# Mutations of a nanobody designed against a bacterial PemK-like protein

Target, a bacterial PemK-like protein: MPLTFHPPTGTIVICDFGTGFVPPEMVKVRPVVIVSPRFRNRLGLCTVVPLSSTEPSPLERYHHLLSSGAYPPARSPMWAKCDMLSTVSLARLDRIKVRGEGGKRGYCTFQMPADDLQAIQQCVRVALGLMDN

Starting nanobody (VHH): QVQLQESGGGLVQAGGSLRLSCAASGSISNDDLMGWYRQAPGKQRELVAVIMNFTTYYADSVKGRFTISRDNAKNTVYLQMDSLRPEDTAVYYCNAKIPNLPGQEYWGQGTQVTVSS

Predicted complex (target, then binder):
Amino acid sequence: MPLTFHPPTGTIVICDFGTGFVPPEMVKVRPVVIVSPRFRNRLGLCTVVPLSSTEPSPLERYHHLLSSGAYPPARSPMWAKCDMLSTVSLARLDRIKVRGEGGKRGYCTFQMPADDLQAIQQCVRVALGLMDN
Amino acid sequence: QVQLQESGGGLVQAGGSLRLSCAASGSISNDDLMGWYRQAPGKQRELVAVIMNFTTYYADSVKGRFTISRDNAKNTVYLQMDSLRPEDTAVYYCNAKIPNLPGQEYWGQGTQVTVSS
């Protein structure tokens, strides 16, 4: 079920980038972190940064390596690709499917650790040219 | 250009500890991606740990036992290996990737770690 409200900043959810995006944009289903705050009069939209297990090549200052455990489903290093920040409809966002005890299906969100979120926010500023180098 | 030299490998009994060092010949900075990889005979090279800025990532097989760290004043990255097991036996390689410089990936020559039971 797609989200019906803007989650708190730093929430990790799944985003469907499939329809309407073209390479080299993100074009797959990926976890994302919400980087926008809730604005009273901005309805149905979130600004997000995608998370990826693909090591960036070339490595740039707007890439952030996530702490171990920041995205609990991850089985390899995870990267926030802050140059690919996007504003998307809530209709593209959903909770993350996880397996609970006994293999039962569940849905949850995760919260980006505070230090990782702060680093991601700085990487977004770098990606937008808003930081002194 | 950066040259990487590993040291600190050797023979150790299971349950023991070793500290690997990777000395860089050029300056390294917090935003460089530094890492340790290992390759056992007949196996593919695998990620052990990486560090960038103040974040770290560990392979599941070493999490809780190994610690990666860096000392920029000494241009050195460390791998503290505790509670060593025979399956940790491998050649350990240091790796560096420098942001904004495509093709600027550097490997050390490797140091042997052998864990006897």
């Amino acid at each position: 079920m797609p989200l019906t409200f803007h989650p708190p900043t730093g929430t990790i959810v799944i985003c469907d980038f499939g329809t309407g995006f073209v390479p080299p944009e993100m074009v797959k289903v990926r976890p994302v972190v919400i980087v926008s705050p809730r604005f009273r009069n901005r309805l149905g939209l979130c600004t997000v940064v995608p998370l990826s297990s693909t090591e960036p090549s070339p490595l740039e200052r707007y890439h952030h390596l996530l702490s171990s455990g920041a995205y609990p489903p991850a089985r390899s290093p995870m990267w926030a690709k802050c140059d690919m920040l996007s504003t998307v409809s809530l209709a593209r966002l959903d909770r993350i499917k996880v397996r609970g005890e006994g293999g039962k299906r569940g849905y949850c969100t995760f919260q980006m650790p505070a230090d990782d979120l702060q680093a991601i926010q700085q990487c977004v500023r770098v990606a937008l040219g808003l930081m002194d180098n | 250009q950066v040259q990487l030299q590993e040291s600190g490998g050797g023979l150790v009994q299971a349950g023991g500890s070793l500290r690997l060092s990777c000395a860089a010949s050029g300056s390294i900075s917090n935003d460089d991606l530094m890492g340790w990889y290992r390759q056992a005979p007949g196996k593919q090279r695998e990620l052990v740990a990486v560090i960038m800025n103040f974040t770290t990532y560990y392979a599941d097989s070493v999490k809780g036992r190994f610690t990666i760290s860096r000392d920029n004043a000494k241009n050195t990255v460390y791998l503290q290996m505790d509670s060593l097991r025979p399956e940790d036996t491998a050649v350990y390689y240091c790796n560096a990737k420098i942001p904004n410089l495509p093709g600027q990936e550097y490997w050390g020559q490797g140091t042997q770690v052998t864990v006897s039971s």

The site centred on two target loops, Glu55 to Arg61 and Leu66 to Pro77, and the neighbouring strand residues Leu65 and Trp79. The binder's CDR2 lay against these strand residues and the second loop, while CDR3 met the first loop, where binder Lys97 formed a salt bridge with target Glu55. Numbering is sequential along each chain and follows no antibody scheme.

Binding was never measured; all structures and outcomes were computed.

## Methionine 52 to valine

Binder Met52, in CDR2, rested against target Leu59, Leu65 and Trp79. Given valine here, the mutant was expected to fall far short of the starting design in binding the target. It could not be placed reliably on the target. The short, branched valine probably failed to reach the hydrophobic patch that methionine had covered. Met52 stayed.

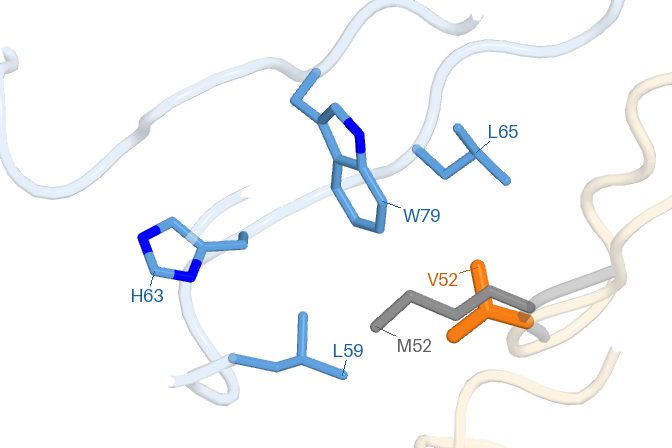
Methionine 52 to valine, with the old side chain in gray, the new one in orange, and target Leu59, His63, Leu65 and Trp79 in blue. Only one of the repeated predictions is pictured each time, with dashes for its possible hydrogen bonds; the text follows the consensus of the predictions, so the two can differ.

## Methionine 52 to arginine

The same methionine, lying on the same patch, was changed to arginine. This mutant was predicted to bind more avidly than the starting design and became the best design so far. Arg52 preserved all three packing contacts and added hydrogen bonds to the backbone of target Glu60 and His63, although binder Tyr57 lost contact with target Ser68. Arginine's long aliphatic stem probably stood in for methionine while its guanidinium tip reached backbone carbonyls beyond the patch.

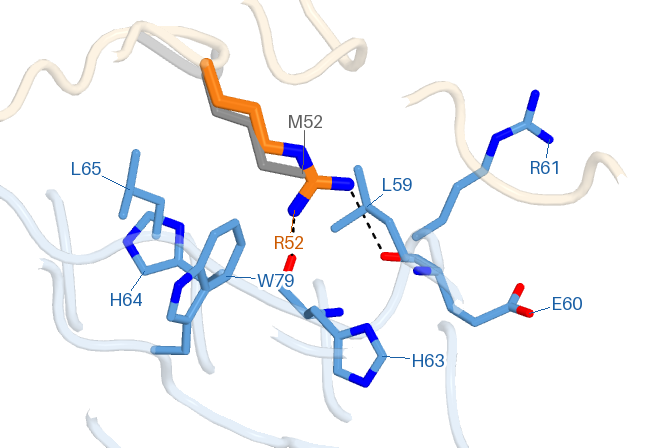
Methionine 52 to arginine, among target Leu59, Glu60, His63, Leu65 and Trp79.

## Asparagine 100 to glycine

Binder Asn100, in CDR3, shared a backbone-to-backbone hydrogen bond with target Leu59. All told, the glycine mutant was computed to bind more strongly than the best design so far, and it was carried forward. Gly100 made the same bond, so the contacts did not explain the gain. Glycine's conformational freedom may have eased strain in the loop.

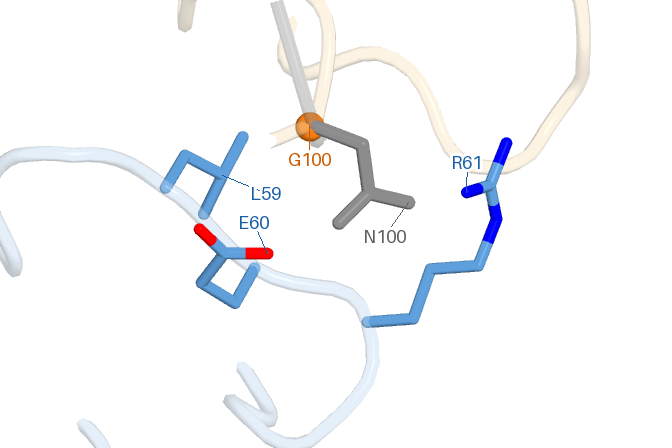
Asparagine 100 to glycine, beside target Leu59, Glu60 and Arg61.

## Threonine 55 to valine

Binder Thr55, in CDR2, hydrogen-bonded to the backbone of target Leu65 and nestled against Leu65, Leu66 and Ser67. With valine in its place, predicted affinity worsened sharply, and threonine was retained. Val55 still touched target Leu65 and Ser67 but lost Leu66 and the hydrogen bond. Binder Phe54 also lost its contacts with target His64, Asp115 and Asp116. Valine is nearly threonine's shape without the hydroxyl, suggesting that this group anchored the surrounding part of CDR2.

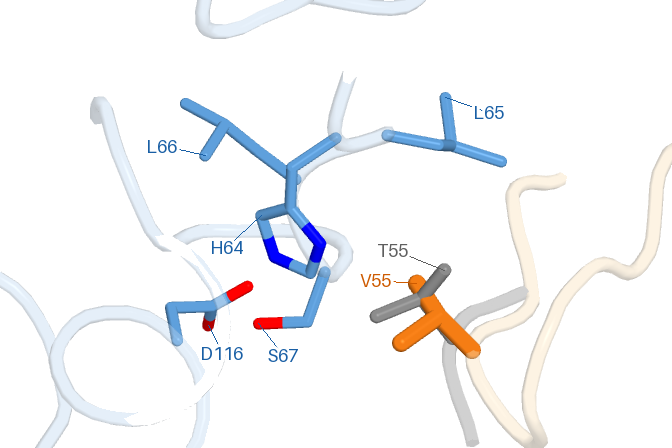
Threonine 55 to valine, with target His64, Leu65, Leu66, Ser67 and Asp116.

## Leucine 101 to methionine

Binder Leu101, in CDR3, had no consistent contact with the target. Given methionine, the mutant was expected to roughly equal the best design so far in binding, and it was not adopted. Met101 found no steady partner either, so the exchange probably left the interface undisturbed.

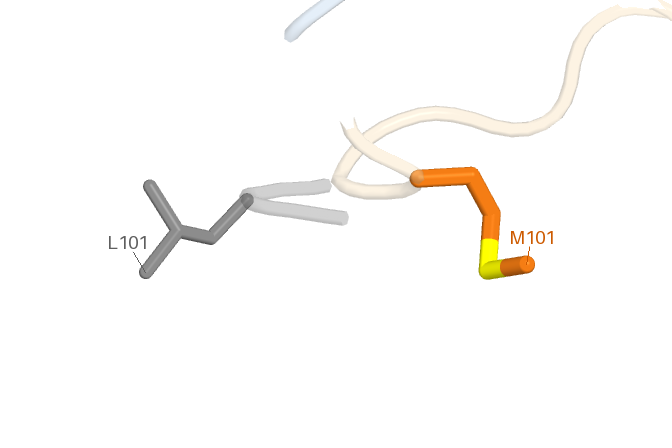
Leucine 101 to methionine, with the earlier binder overlaid on the new pose and no target residue near enough to draw.

## Leucine 101 to lysine

The same unengaged leucine was changed to lysine. This mutant was predicted to bind much as the best design so far did, and leucine remained. Lys101 likewise made no persistent contact. Tolerance of both a hydrophobic and a charged replacement suggested that this side chain lay outside the interface.

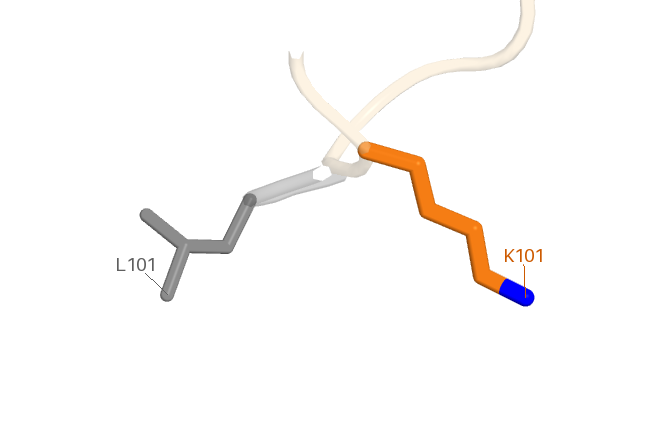
Leucine 101 to lysine, with the earlier binder overlaid on the new pose and no target residue within drawing range.

## Aspartate 31 to glutamine and leucine 33 to proline

In CDR1, binder Asp31 formed a salt bridge with target Arg61, and binder Leu33 leaned on target Trp79. With glutamine at 31 and proline at 33, the mutant was modelled as binding far more weakly than the best design so far and was discarded. No dependable complex emerged. Glutamine lacks the charge for a salt bridge, and proline may have distorted the backbone, but the two effects could not be separated.

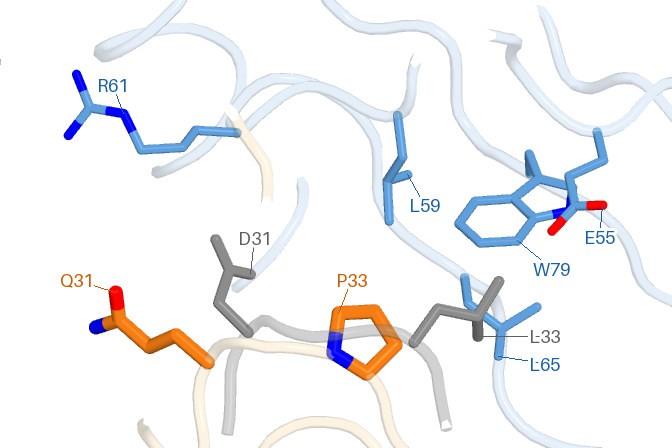
Aspartate 31 to glutamine and leucine 33 to proline, with target Glu55, Leu59, Arg61, Leu65 and Trp79.

## Threonine 56 to serine

Binder Thr56, in CDR2, was joined to target Ser68 by a hydrogen bond between their backbones. On mutation to serine, predicted affinity was essentially maintained, and threonine was kept. Ser56 formed the same bond, which presumably had no need of threonine's methyl group.

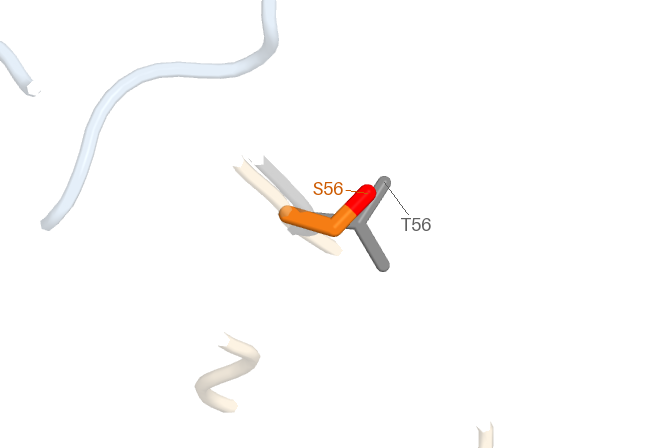
Threonine 56 to serine, with no target residue close enough to be drawn.

## Asparagine 53 to arginine

Binder Asn53, in CDR2, had no regular partner on the target. Given arginine, the mutant was expected to surpass the best design so far in binding, and it took that design's place. Arg53 hydrogen-bonded to the backbone of target Arg61 and His63. Its greater length probably brought donors to carbonyls that asparagine could not reach, on the segment already held by binder Arg52.

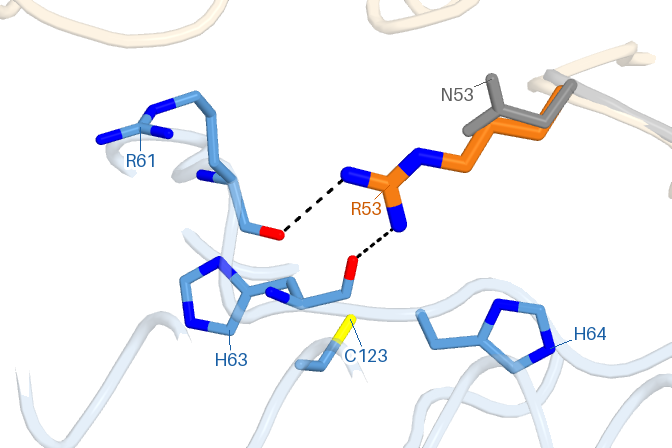
Asparagine 53 to arginine, near target Arg61, His63, His64 and Cys123.

## Arginine 53 to glutamate

Binder Arg53, with its bonds to the backbone of target Arg61 and His63, was changed to glutamate. The mutant was predicted to bind far less avidly than the best design so far, and arginine stayed. Glu53 made no lasting contact. A carboxylate cannot donate hydrogen bonds to carbonyl oxygens and may have been repelled by them.

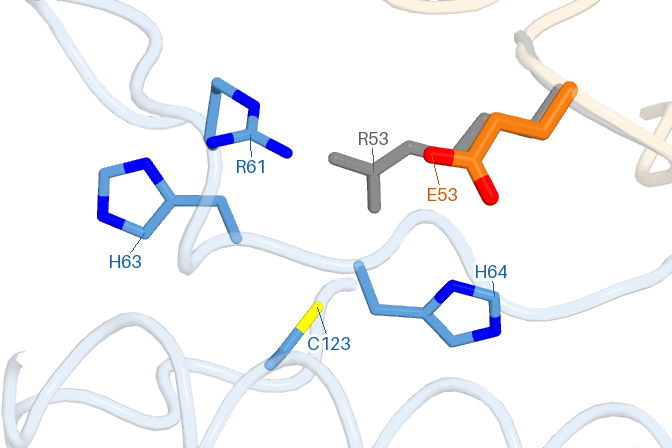
Arginine 53 to glutamate, near target Arg61, His63, His64 and Cys123.

## Threonine 55 to tyrosine and tyrosine 57 to lysine

Binder Thr55 lay along target Leu65 to Ser67, bonded to the Leu65 backbone. Binder Tyr57, also in CDR2, hydrogen-bonded to the backbone of target Arg75 and Ser76 and pressed against Ser76 and Pro77. All told, the mutant with tyrosine at 55 and lysine at 57 was computed to bind far more weakly than the best design so far, and it was dropped. Its position on the target was uncertain. Losing threonine's well-placed hydroxyl would fit the valine result, although lysine may also have contributed.

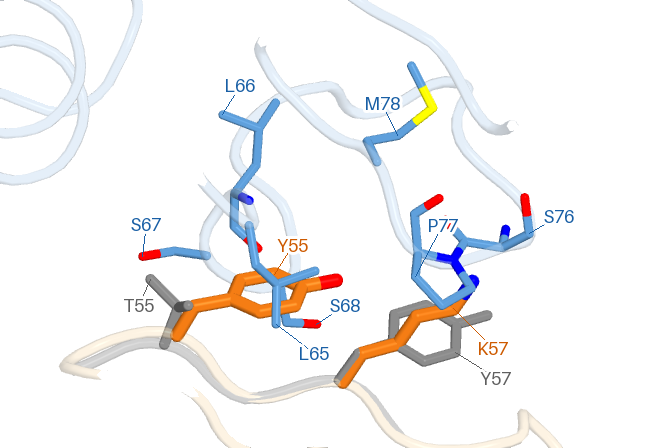
Threonine 55 to tyrosine and tyrosine 57 to lysine, overlaid on the earlier design's pose, with target Leu65 to Ser68 and Ser76 to Met78.

## Tyrosine 57 to proline

Binder Tyr57, which engaged target Arg75, Ser76 and Pro77, was changed alone to proline. Predicted affinity held about level, and tyrosine was retained. Pro57 gave up the hydrogen bonds but sat against target Leu65 and Pro77, while binder Pro102 gained contact with target Pro58. Either the new packing compensated, or the tyrosine's bonds had contributed little.

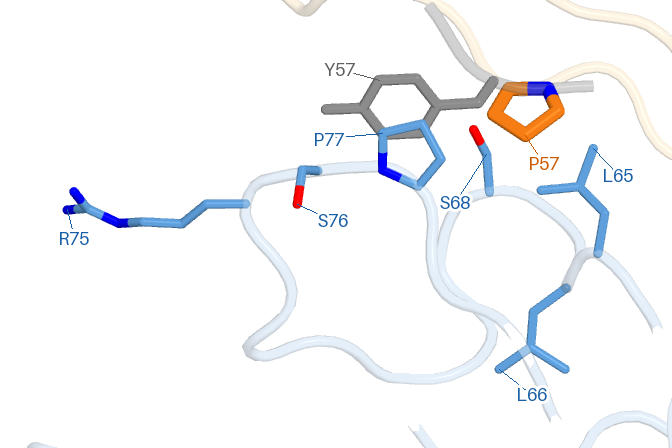
Tyrosine 57 to proline, with target Leu65, Ser68, Arg75, Ser76 and Pro77.

## Arginine 52 to tryptophan and phenylalanine 54 to asparagine

Binder Arg52 covered the hydrophobic patch and bonded to the backbone of target Glu60 and His63. Binder Phe54 lay against target His64 and the helix residues Asp115, Asp116 and Ala119. Given tryptophan at 52 and asparagine at 54, the mutant was expected to fall far short of the best design so far in binding, and neither mutation was kept.

Trp52 covered the patch without the hydrogen bonds, and Asn54 had no stable contact. Binder Leu33 gained contact with target Leu59, while binder Pro99 lost target Glu60. The missing bonds, the missing phenyl ring or both could have been responsible.

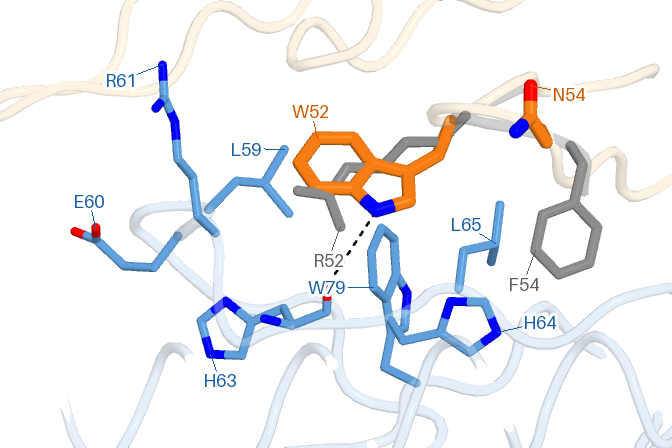
Arginine 52 to tryptophan and phenylalanine 54 to asparagine, with target Leu59, Glu60, His63, His64, Leu65 and Trp79.

## Threonine 56 to isoleucine

Binder Thr56, paired through its backbone with target Ser68, was changed to isoleucine. The mutant was predicted to bind about as well as the best design so far and was not taken up. Ile56 only grazed target Ser68. Together with the serine result, this suggested that little depended on this side chain.

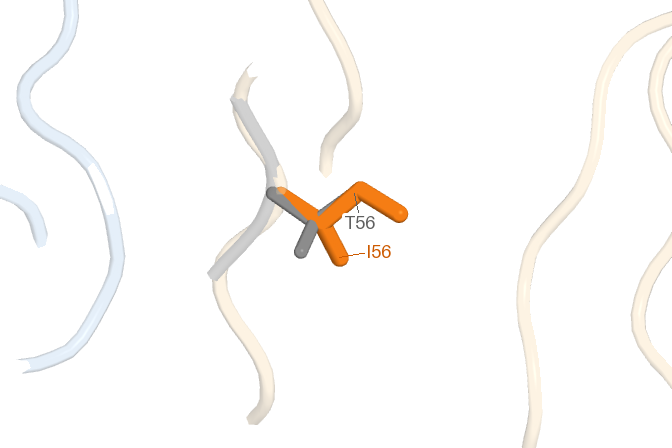
Threonine 56 to isoleucine, with no target residue near enough to show.

## Arginine 52 to tyrosine

Binder Arg52, spanning the patch and the backbone of target Glu60 and His63, was changed alone to tyrosine. Overall, the mutant was modelled as binding far more weakly than the best design so far, and arginine remained. Tyr52 still touched target Leu59, Leu65 and Trp79 and bonded to His63, but not to Glu60. Binder Tyr57 also lost its bond to target Arg75. A rigid, neutral ring with one hydroxyl apparently could not replace a flexible, charged side chain with several donors.

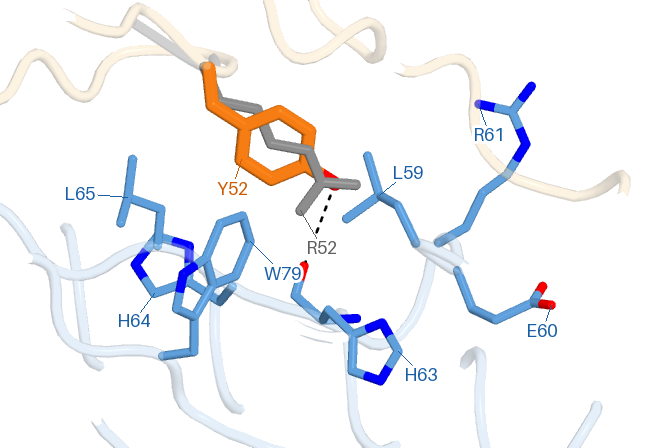
Arginine 52 to tyrosine, among target Leu59, Glu60, His63, Leu65 and Trp79.

## Tyrosine 58 to aspartate and proline 99 to leucine

Binder Tyr58, in CDR2, had no consistent target contact at this stage, and binder Pro99, in CDR3, rested on target Leu59 and Glu60. With aspartate at 58 and leucine at 99, predicted affinity improved over the best design so far, and both mutations were adopted.

The Asp58 backbone hydrogen-bonded to target Ser68, and Leu99 reached target Arg61 as well as Leu59 and Glu60. Binder Asp60, in the framework, gained a salt bridge with target Arg75, and binder Val50 and Pro102 met target Pro77 and Pro58, respectively. Binder Phe54 lost target Asp116. The binder seemed to settle more closely on both loops, but neither mutation could be credited alone.

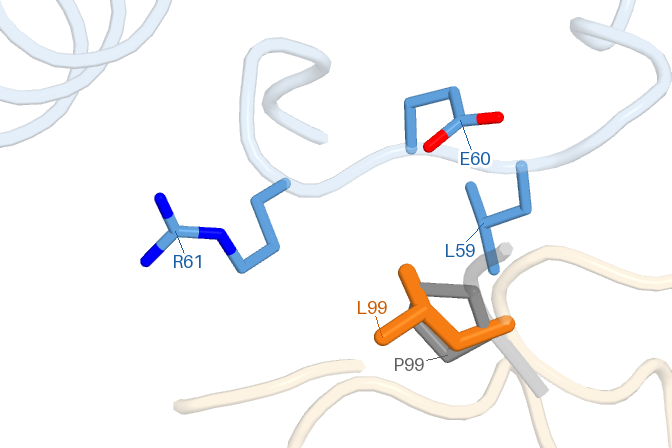
Proline 99 to leucine, beside target Leu59, Glu60 and Arg61.

## The final design and the target's preferences

The best design overall carried Arg52, Arg53, Asp58, Leu99 and Gly100. Its interface was modelled with confidence, and it was predicted to bind far better than the starting nanobody.

Final sequence: QVQLQESGGGLVQAGGSLRLSCAASGSISNDDLMGWYRQAPGKQRELVAVIRRFTTYDADSVKGRFTISRDNAKNTVYLQMDSLRPEDTAVYYCNAKILGLPGQEYWGQGTQVTVSS

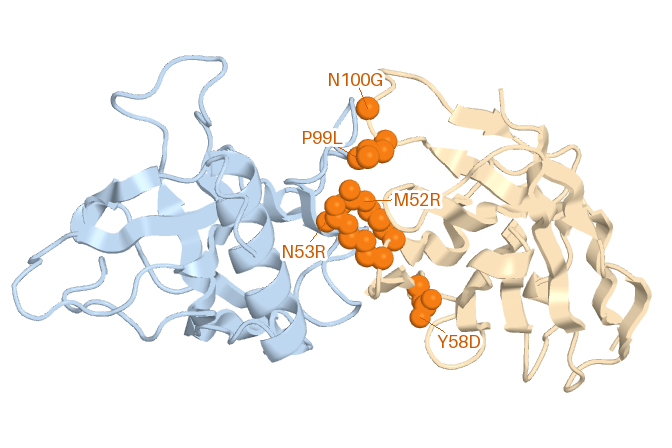
The final complex, with the target in pale blue, the binder in pale orange and the side chains that differ from the start as orange spheres.

The predictions favored a CDR2 that covered the target's Leu59, Leu65 and Trp79 patch while hydrogen-bonding to nearby backbone. Binder position 52 called for a long, flexible side chain tipped with donors, and 53 for another long donor; arginine served best at both. Position 55 favored threonine's small size and hydroxyl. Binder Phe54, Asp31 and Leu33 appeared worth preserving, though each was changed only in a double mutant.

Along the target's Glu55 to Arg61 loop, the predictions favored glycine at binder position 100, and leucine at 99 when accompanied by aspartate at 58 in CDR2. Positions 56 and 101 tolerated the replacements tried, and 57 accepted proline. The changes to avoid were valine or an aromatic ring at 52, a negative charge at 53, and loss of the threonine at 55.